The target is a DP-EP family protein from Shewanella.

Target sequence: MTSQSLPQGPRVDVSISYNEATKIHEFLYFDETGQPTDGNVVVDKGETVVYRLKDSPDYRFIGAGFVTPCDGVIESVSVIEDGQQLVLQDEDSVVGKTVFQLIIQCPQSPNWLLSPDPQVINRNTL

Starting binder: EYYIVLKGVPKKTAAAGLVLLVRELALKWDATLISVSEEEDDDGTTLTLTFRRSDGTTMTRPVKIVLEDDDDKVDIEAHLYPPQ

This is the structural model for those sequences.
């Protein structure tokens, strides 16, 4: 008997493009239905949050920078699918908020990119 | 405080990329990255970052760059916490 269910929570699609006029890498976020969002999510106990690159072939995730360290809210961070997905797993022990930035690499920039607005993962309930 | 988790970073650019990132972040902490020293050992590379804070004091922060099983990738996990 193989368990295939890990608690999967929200997925956010992330589209990154370079604006030649401003010289800024622009980040857009979409929910699972394709509707634009601010990229923030609410999770339940033990759920996994996935940020997935969409239509952004020159970009890859390399990790995350946490502004408010995960005092029990996020258990682990993974980068999978050759940098196309960033996976954050919620800890089951605390209610709270995690505030973090996505960290991105692309070949055209020597600097690693930080998402311009921090993302928020809310664990509102036990 | 600021904590980074980086996975699968290309080894040959990891130190340079981290230094550039930290310089950018330090501006947000009202601090300046004033030196970086690099030391290789059996387990990987350790960077020692030295910051000058706005009150004139300095502070160091070690960061370990750890080689993955794959020779060309490294992982970094560190408290960068604004210098005290």
């Amino acid at each position: 008997m193989t368990s295939q269910s890990l608690p999967q929570g929200p997925r956010v699609d992330v589209s990154i493009s370079y604006n030649e006029a401003t010289k800024i890498h622009e980040f857009l976020y979409f929910d699972e239905t394709g509707q634009p969002t601010d990229g923030n999510v609410v999770v339940d106990k033990g759920e996994t949050v996935v940020y997935r690159l969409k239509d952004s072939p020159d970009y890859r995730f390399i990790g995350a920078g946490f502004v408010t360290p995960c005092d029990g809210v996020i258990e682990s961070v993974s980068v999978i699918e050759d940098g196309q997905q960033l996976v954050l797993q919620d800890e089951d022990s605390v209610v709270g908020k995690t505030v973090f930035q996505l960290i991105i690499q692309c070949p055209q920039s020597p600097n690693w990119l930080l998402s311009p607005d921090p993302q928020v993962i809310n664990r509102n309930t036990l | 405080e600021y904590y980074i988790v980086l996975k699968g970073v290309p080894k040959k650019t990891a130190a340079a990329g981290l230094v550039l990132l930290v310089r950018e972040l330090a501006l947000k902490w009202d601090a300046t990255l004033i030196s970086v020293s690099e030391e290789e050992d059996d387990d990987g590379t350790t960077l020692t970052l030295t910051f000058r804070r706005s009150d004139g004091t300095t502070m160091t922060r070690p960061v370990k760059i750890v080689l993955e099983d794959d020779d060309d990738k490294v992982d970094i996990e560190a408290h960068l916490y604004p210098p005290q």

All structures and binding outcomes here are computed predictions, with no experiments behind them.

## Variant 1

What happens when the binder takes Tyr3 to Glu, Leu6 to Asp, Leu21 to Val and Lys28 to Asp?

Prediction: Binding is greatly reduced, and no reliable pose emerges. In the starting design, binder Leu6 rests against the target's Ile62, Gly63, Ile103 and Trp112, and Tyr3 against target Phe66. Acidic side chains probably suit these nonpolar surfaces poorly. The starting design remains the current lead.

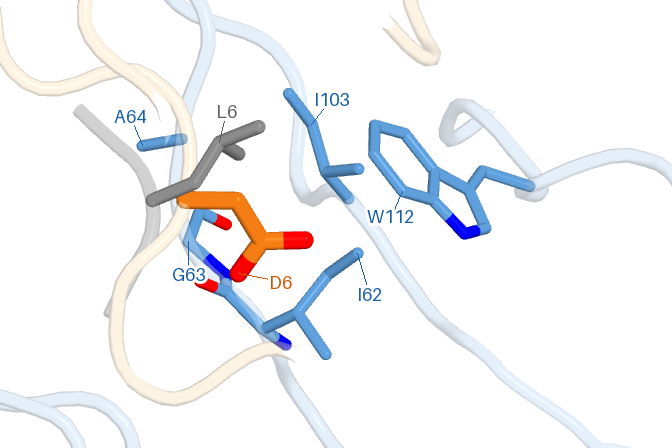
Leu6 to Asp, overlaid on the earlier pose near target Ile62, Ile103 and Trp112, with the old side chain gray, the new one orange and the target blue. The close-ups each come from a single predicted structure, whose polar contacts are dashed; the text follows the consensus of the predictions, so the two can differ.

## Variant 2

How does the binder fare with Leu6 to Val, Glu24 to Gln, Ile65 to Val and Asp70 to Arg?

Prediction: Affinity increases, and this becomes the current lead. On the binder's first helix, Glu24 only grazed the target, whereas Gln24 hydrogen-bonds to the backbone of target Trp112 and Leu114. Its amide can donate hydrogen bonds, which a carboxylate cannot. Val6 keeps nonpolar contact with target Ile62 and Trp112, and binder Tyr2 gains a hydrogen bond to the target's Gly65 backbone. Binder positions 65 and 70 make no lasting contact. Gln24 is a plausible contributor, though its effect is not isolated.

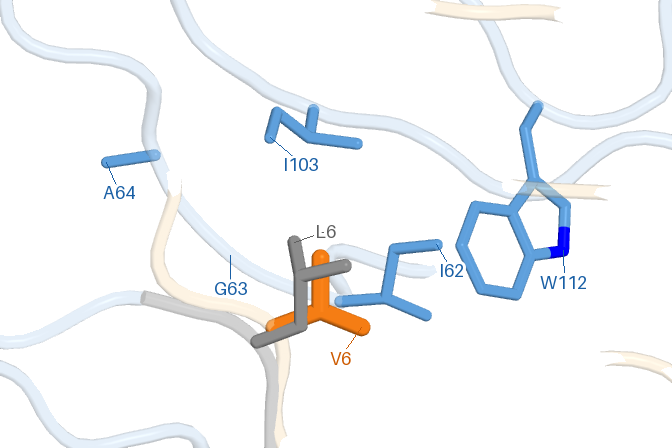
Leu6 to Val beside target Ile62, Ile103 and Trp112.

## Variant 3

What follows from Glu1 to Gln, Leu21 to Val, Leu25 to Arg and Lys28 to Met in the binder?

Prediction: Binding is reduced. The shorter Val21 no longer reaches target Ile103, Arg25 gives up packing against target Leu114, and Met28 loses the lysine's contacts with target Gln101 and Pro116. Binder Gln24 also loses its hydrogen bonds, suggesting that the helix sits less snugly.

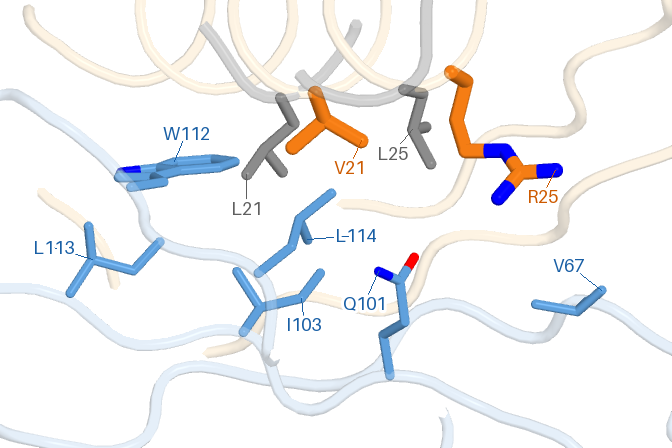
Leu21 to Val and Leu25 to Arg near target Ile103, Trp112 and Leu114.

## Variant 4

What do the binder substitutions Tyr2 to Phe, Val6 to Pro, Ala15 to Val and Leu18 to Ile do?

Prediction: They strongly destabilize the complex, leaving no dependable pose. Binder Tyr2 hydrogen-bonds to target Gly65 and Gln101 in the current lead, and Phe lacks its hydroxyl. Proline may also distort the binder's first strand, which pairs with the target backbone.

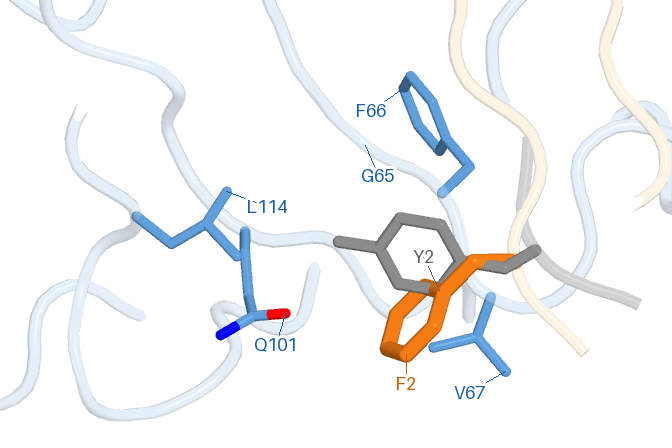
Tyr2 to Phe near target Gly65, Val67 and Gln101.

## Variant 5

How does the binder's helix respond to Ala14 to Tyr, Leu18 to Ala, Leu21 to Val and Gln24 to Arg?

Prediction: Affinity decreases sharply, and the binder's placement is uncertain. Leu21 had covered target Ile103, Trp112 and Leu114. Valine offers less reach, while the longer Arg24 may not reproduce glutamine's bonds to the target backbone.

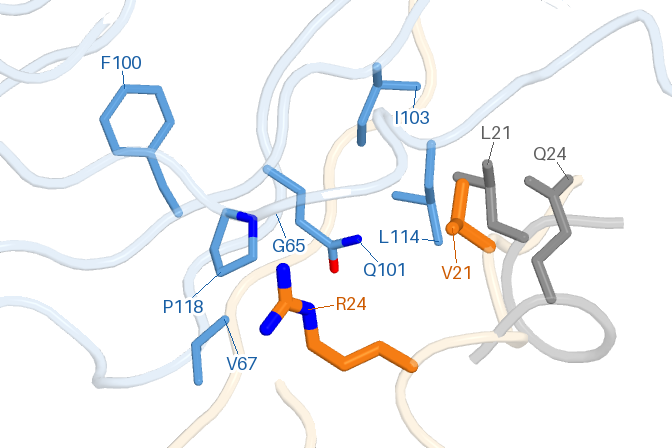
Leu21 to Val and Gln24 to Arg, overlaid on the earlier pose near target Gln101, Ile103 and Leu114.

## Variant 6

What if the binder carries Ile4 to Glu, Gly17 to Ala, Leu20 to Glu and Leu25 to Val?

Prediction: The set is strongly deleterious, with no trustworthy pose. Valine may fall short of target Leu114, which Leu25 contacts, and Glu4 would bring charge near target Ala64 and Ile103. Most of the replaced residues only brush the target, so the contacts leave the cause open.

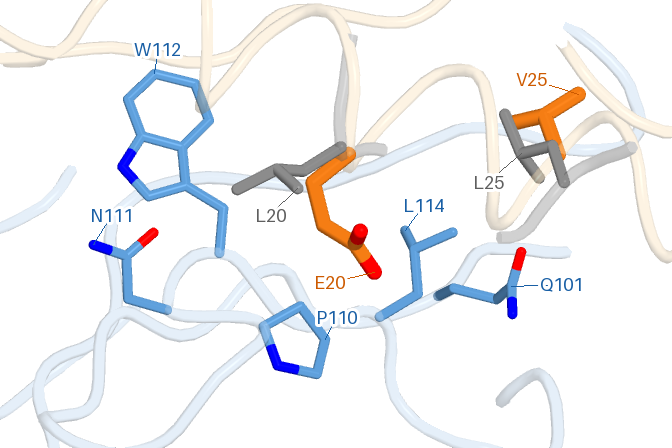
Leu20 to Glu and Leu25 to Val, overlaid on the earlier pose near target Pro110, Trp112 and Leu114.

## Variant 7

What is the effect of binder Glu1 to Asp, Ala14 to Ser, Leu21 to Phe and Ile76 to Asn?

Prediction: Binding is much reduced, and no pose is well defined. Leu21 and Ile76, the latter on the binder's fifth strand, both lie against target Trp112 in the current lead. A rigid phenyl ring may crowd this spot, and polar Asn76 is a poor substitute for hydrocarbon.

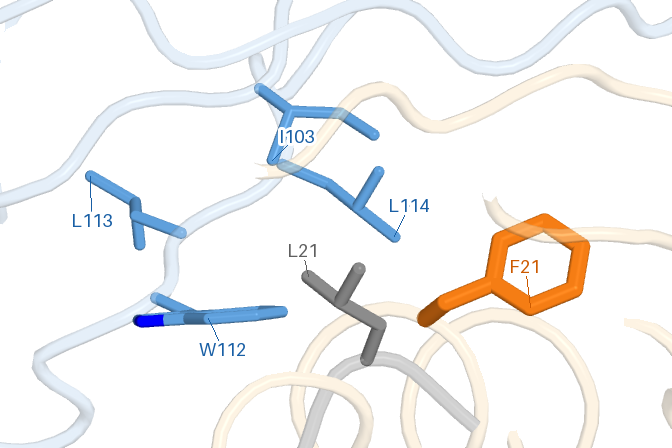
Leu21 to Phe, overlaid on the earlier pose near target Ile103, Trp112 and Leu114.

## Variant 8

How does the binder's first strand take Tyr3 to Arg, Val5 to Ile, Lys7 to Arg and Val9 to Thr?

Prediction: Affinity decreases greatly, and the pose shifts. Backbone pairing with target Phe66, Ala64 and Ile62 survives, and Ile5 and Arg7 even add contacts with target Val77. However, Arg3 loses the tyrosine's packing on target Phe66 and Pro69, Thr9 leaves target Ile62, and binder Tyr2, Gln24 and Lys28 lose hydrogen bonds. Strand pairing alone appears insufficient.

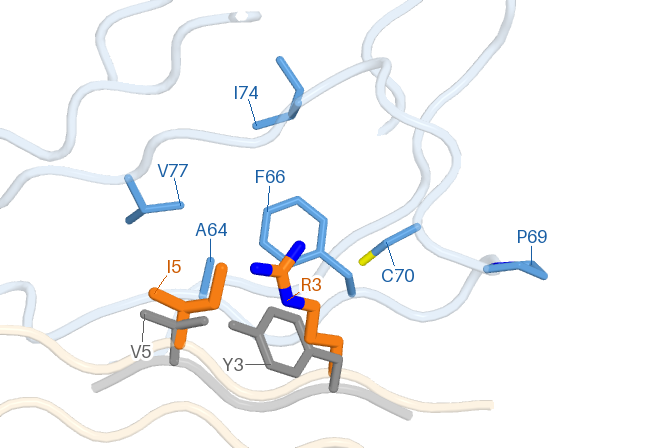
Val5 to Ile and Tyr3 to Arg near target Phe66, Pro69 and Val77.

## Variant 9

What comes of Tyr2 to Ser, Ile4 to Lys, Val6 to Phe and Gly17 to Arg in the binder?

Prediction: The complex is heavily destabilized, with no reliable placement. Serine keeps a hydroxyl but lacks the ring that lies along target Gly65, Phe66 and Val67. Phe6 and Arg17 add bulk near target Trp112, where room may be limited.

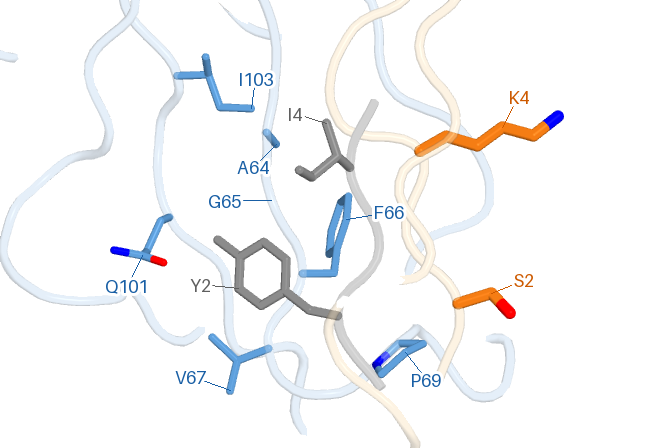
Tyr2 to Ser and Ile4 to Lys, overlaid on the earlier pose near target Gly65, Val67 and Ile103.

## Variant 10

How do binder Tyr2 to Ile, Val5 to Asn, Leu21 to Val and Gln24 to Val affect the complex?

Prediction: They are highly deleterious, and the pose is unresolved. Ile2 and Val24 cannot form the side-chain hydrogen bonds that Tyr2 and Gln24 make with the target, so strand and helix may lose their anchors together.

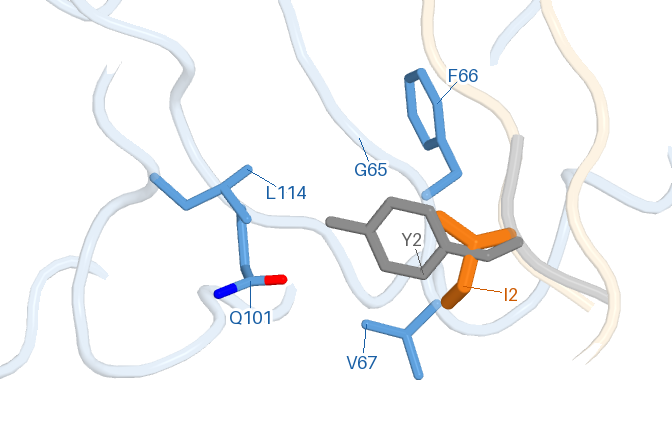
Tyr2 to Ile, overlaid on the earlier pose near target Gly65, Val67 and Gln101.

## Variant 11

What happens with Glu1 to Met, Tyr2 to Glu, Lys7 to Val and Ile76 to Met in the binder?

Prediction: Binding is severely reduced, without a credible pose. Glu2 puts a charge where an aromatic ring covered target Gly65 through Val67, a likely liability. The changes beside target Pro69, Val79 and Trp112 cannot be judged separately.

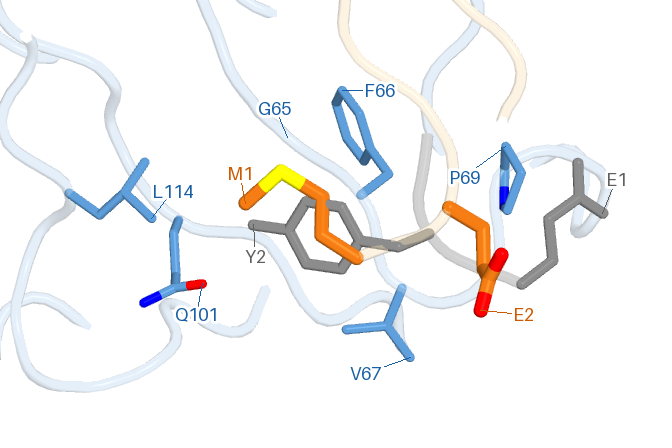
Tyr2 to Glu and Glu1 to Met near target Val67, Pro69 and Gln101.

## Variant 12

Where do Glu1 to Gln, Thr13 to Arg, Lys28 to Glu and Ile76 to Leu leave the binder?

Prediction: Affinity decreases steeply, and no convincing pose is found. Binder Lys28 contacts target Gln101 and hydrogen-bonds to the Pro116 backbone, a bond glutamate cannot donate. Arg13 and Leu76 might also disturb the fit around target Trp112.

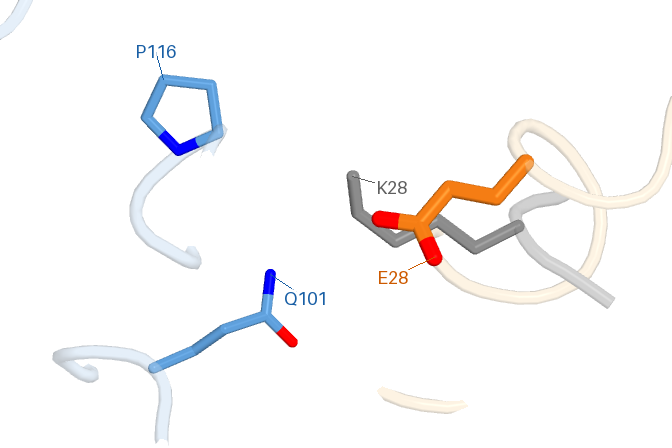
Lys28 to Glu near target Gln101 and Pro116.

## Variant 13

What results from binder Tyr2 to Arg, Ile4 to Val, Leu20 to Phe and Gln24 to Ile?

Prediction: The combination greatly destabilizes the complex, and placement is uncertain. Ile24 has no amide to offer the backbone of target Trp112 and Leu114, and flexible, charged Arg2 probably fits less well than tyrosine's flat ring.

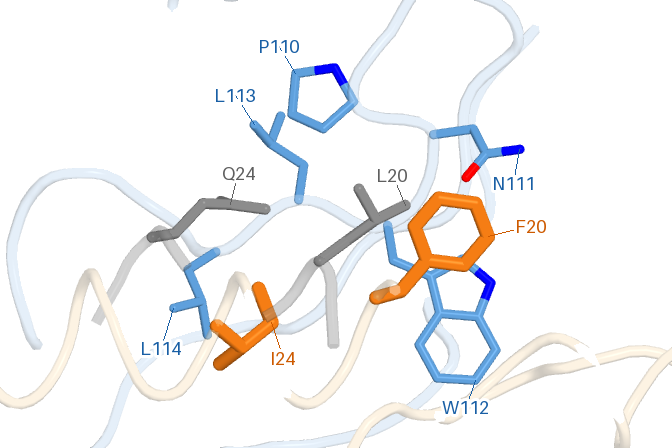
Leu20 to Phe and Gln24 to Ile, overlaid on the earlier pose near target Pro110, Trp112 and Leu114.

## Variant 14

How does the binder do with Val6 to Pro, Leu21 to Val, Leu25 to Arg and Lys28 to Gln?

Prediction: Binding is greatly reduced, with no dependable pose. Val21 and Arg25 recur from variant 3, where the helix lost packing but stayed in place. Pro6 may compound that by bending the strand beside target Ile62.

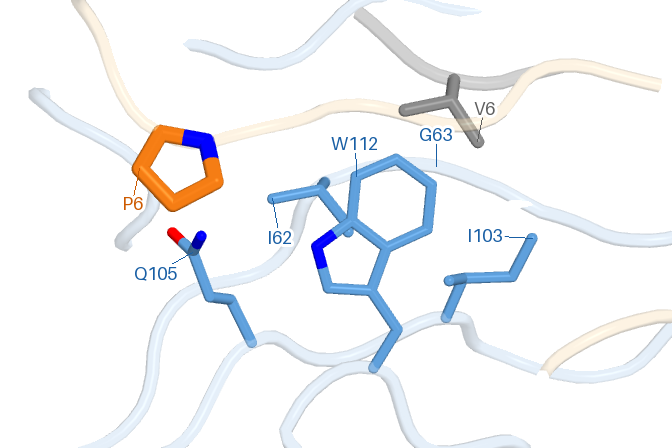
Val6 to Pro, overlaid on the earlier pose near target Ile62, Gly63 and Trp112.

## Variant 15

What do Glu1 to Gln, Lys7 to Ile, Leu20 to Glu and Lys28 to Gln do for the binder?

Prediction: Binding is improved, making this the current lead. Ile7 keeps the backbone bond to target Ile62 and extends its packing from target Val79 to Val77 and Ser78, as suits a branched, nonpolar strand residue. Leu20 only skimmed the target's loop, but Glu20 rests on Pro110 and hydrogen-bonds to the backbone of Asn111 and Trp112. Gln28 trades the bond to target Pro116 for one to Gln101, while Gln1 loses contact with target Pro69.

Gln1, Glu20 and Gln28 all appeared in variants predicted to bind less well, so a group's result does not settle each member's value.

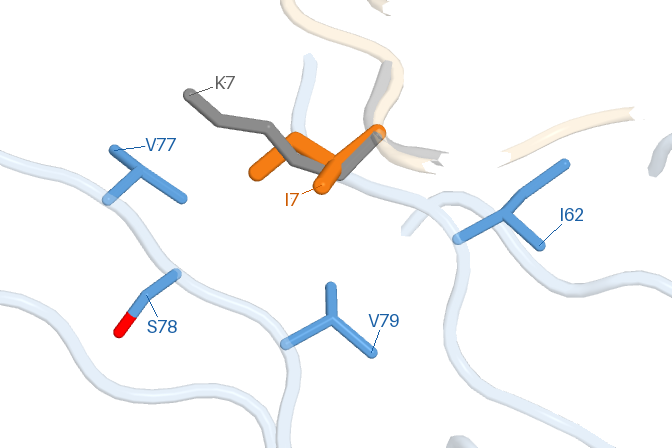
Lys7 to Ile beside target Ile62, Val77, Ser78 and Val79.

## Variant 16

What changes with Tyr3 to His, Val5 to Ala, Val9 to Phe and Glu20 to Asp in the binder?

Prediction: Affinity decreases. His3 and Ala5 preserve strand pairing, but His3 no longer packs against target Phe66. The shorter Asp20 keeps the bond to target Asn111 and loses that to Trp112, which binder Ile76 also leaves. Phe9's added contact with target Gln105 apparently does not compensate.

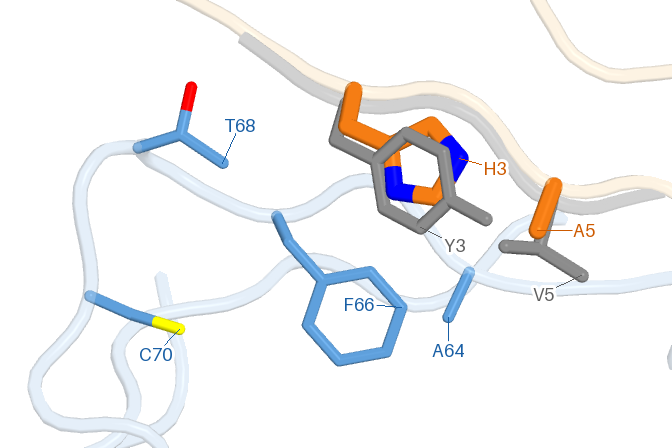
Tyr3 to His and Val5 to Ala near target Ala64 and Phe66.

## Variant 17

How does the binder respond to Tyr2 to Phe, Glu20 to Lys, Gln24 to Glu and Leu25 to Asp?

Prediction: These substitutions are strongly deleterious. Phe2 pairs with the backbone of target Phe66 but loses the tyrosine's bonds to Gly65 and Gln101. Lys20 merely packs against target Asn111, and Glu24 and Asp25 make no sustained contact. Binder Lys73 also approaches the like-charged target Arg60. The loss at position 24 supports the proposed role of glutamine's amide.

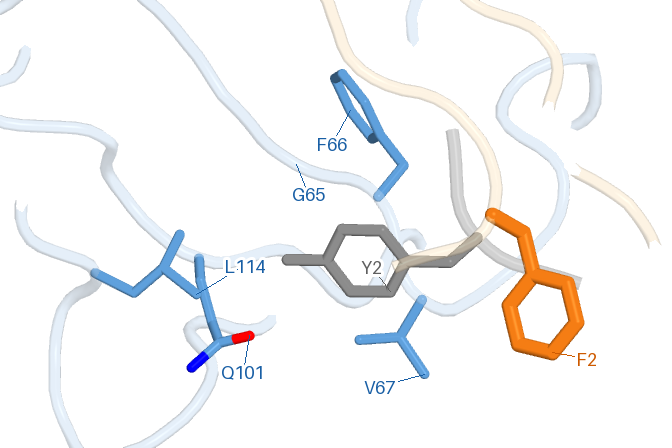
Tyr2 to Phe near target Gly65, Phe66 and Gln101.

## Variant 18

What is the outcome of binder Val5 to Leu, Glu20 to Asn, Gln24 to Phe and Gln28 to Leu?

Prediction: Affinity decreases substantially, and the binder shifts. Leu5 reaches target Val77, and Phe24 lies against target Trp112 and Leu114, but positions 20, 24 and 28 all lose their hydrogen bonds. Binder Val6, Leu21 and Leu25 lose packing too. Added nonpolar surface seems a poor replacement for well-placed polar groups.

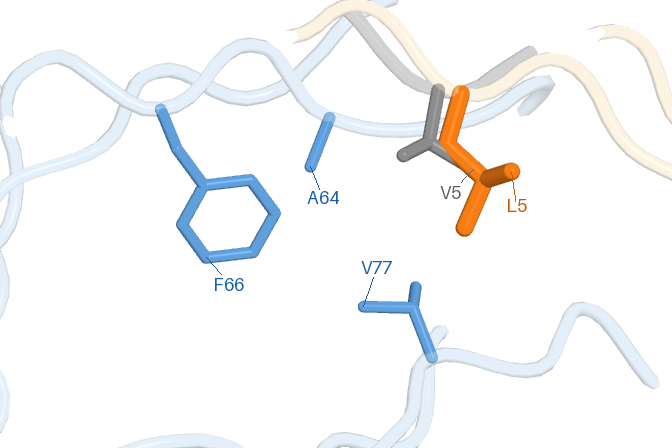
Val5 to Leu near target Ala64, Phe66 and Val77.

## What the target wants

The best design is variant 15, which also carries the substitutions of variant 2. Its modelled interface is confident, and its predicted binding is greatly improved over the start.

Final binder: QYYIVVIGVPKKTAAAGLVELVRQLALQWDATLISVSEEEDDDGTTLTLTFRRSDGTTMTRPVKVVLEDRDDKVDIEAHLYPPQ

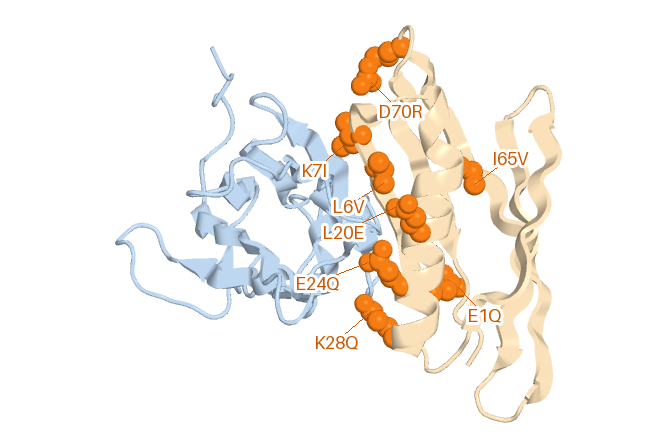
The final complex, with the target pale blue, the binder pale orange and side chains that differ from the start as orange spheres.

The predictions favor a binder strand whose positions 3, 5 and 7 pair with the backbone of target Phe66, Ala64 and Ile62. Along it, they favor tyrosine at 2 for both ring and hydroxyl, tyrosine at 3 against target Phe66, and compact nonpolar residues at 6, 7 and 9.

On the helix, they favor leucines at 21 and 25 over the target's Ile103, Trp112 and Leu114 patch, with binder Ile76 also covering Trp112. Polar partners complete the fit: binder Glu20 and Gln24 for the target backbone between Asn111 and Leu114, and Gln28 for target Gln101.

Because substitutions came in groups, each preference is an inference. The predictions argue against replacing binder Tyr2 or Gln24, resizing Leu21, putting proline in the pairing strand, or placing charge at positions 6 and 25.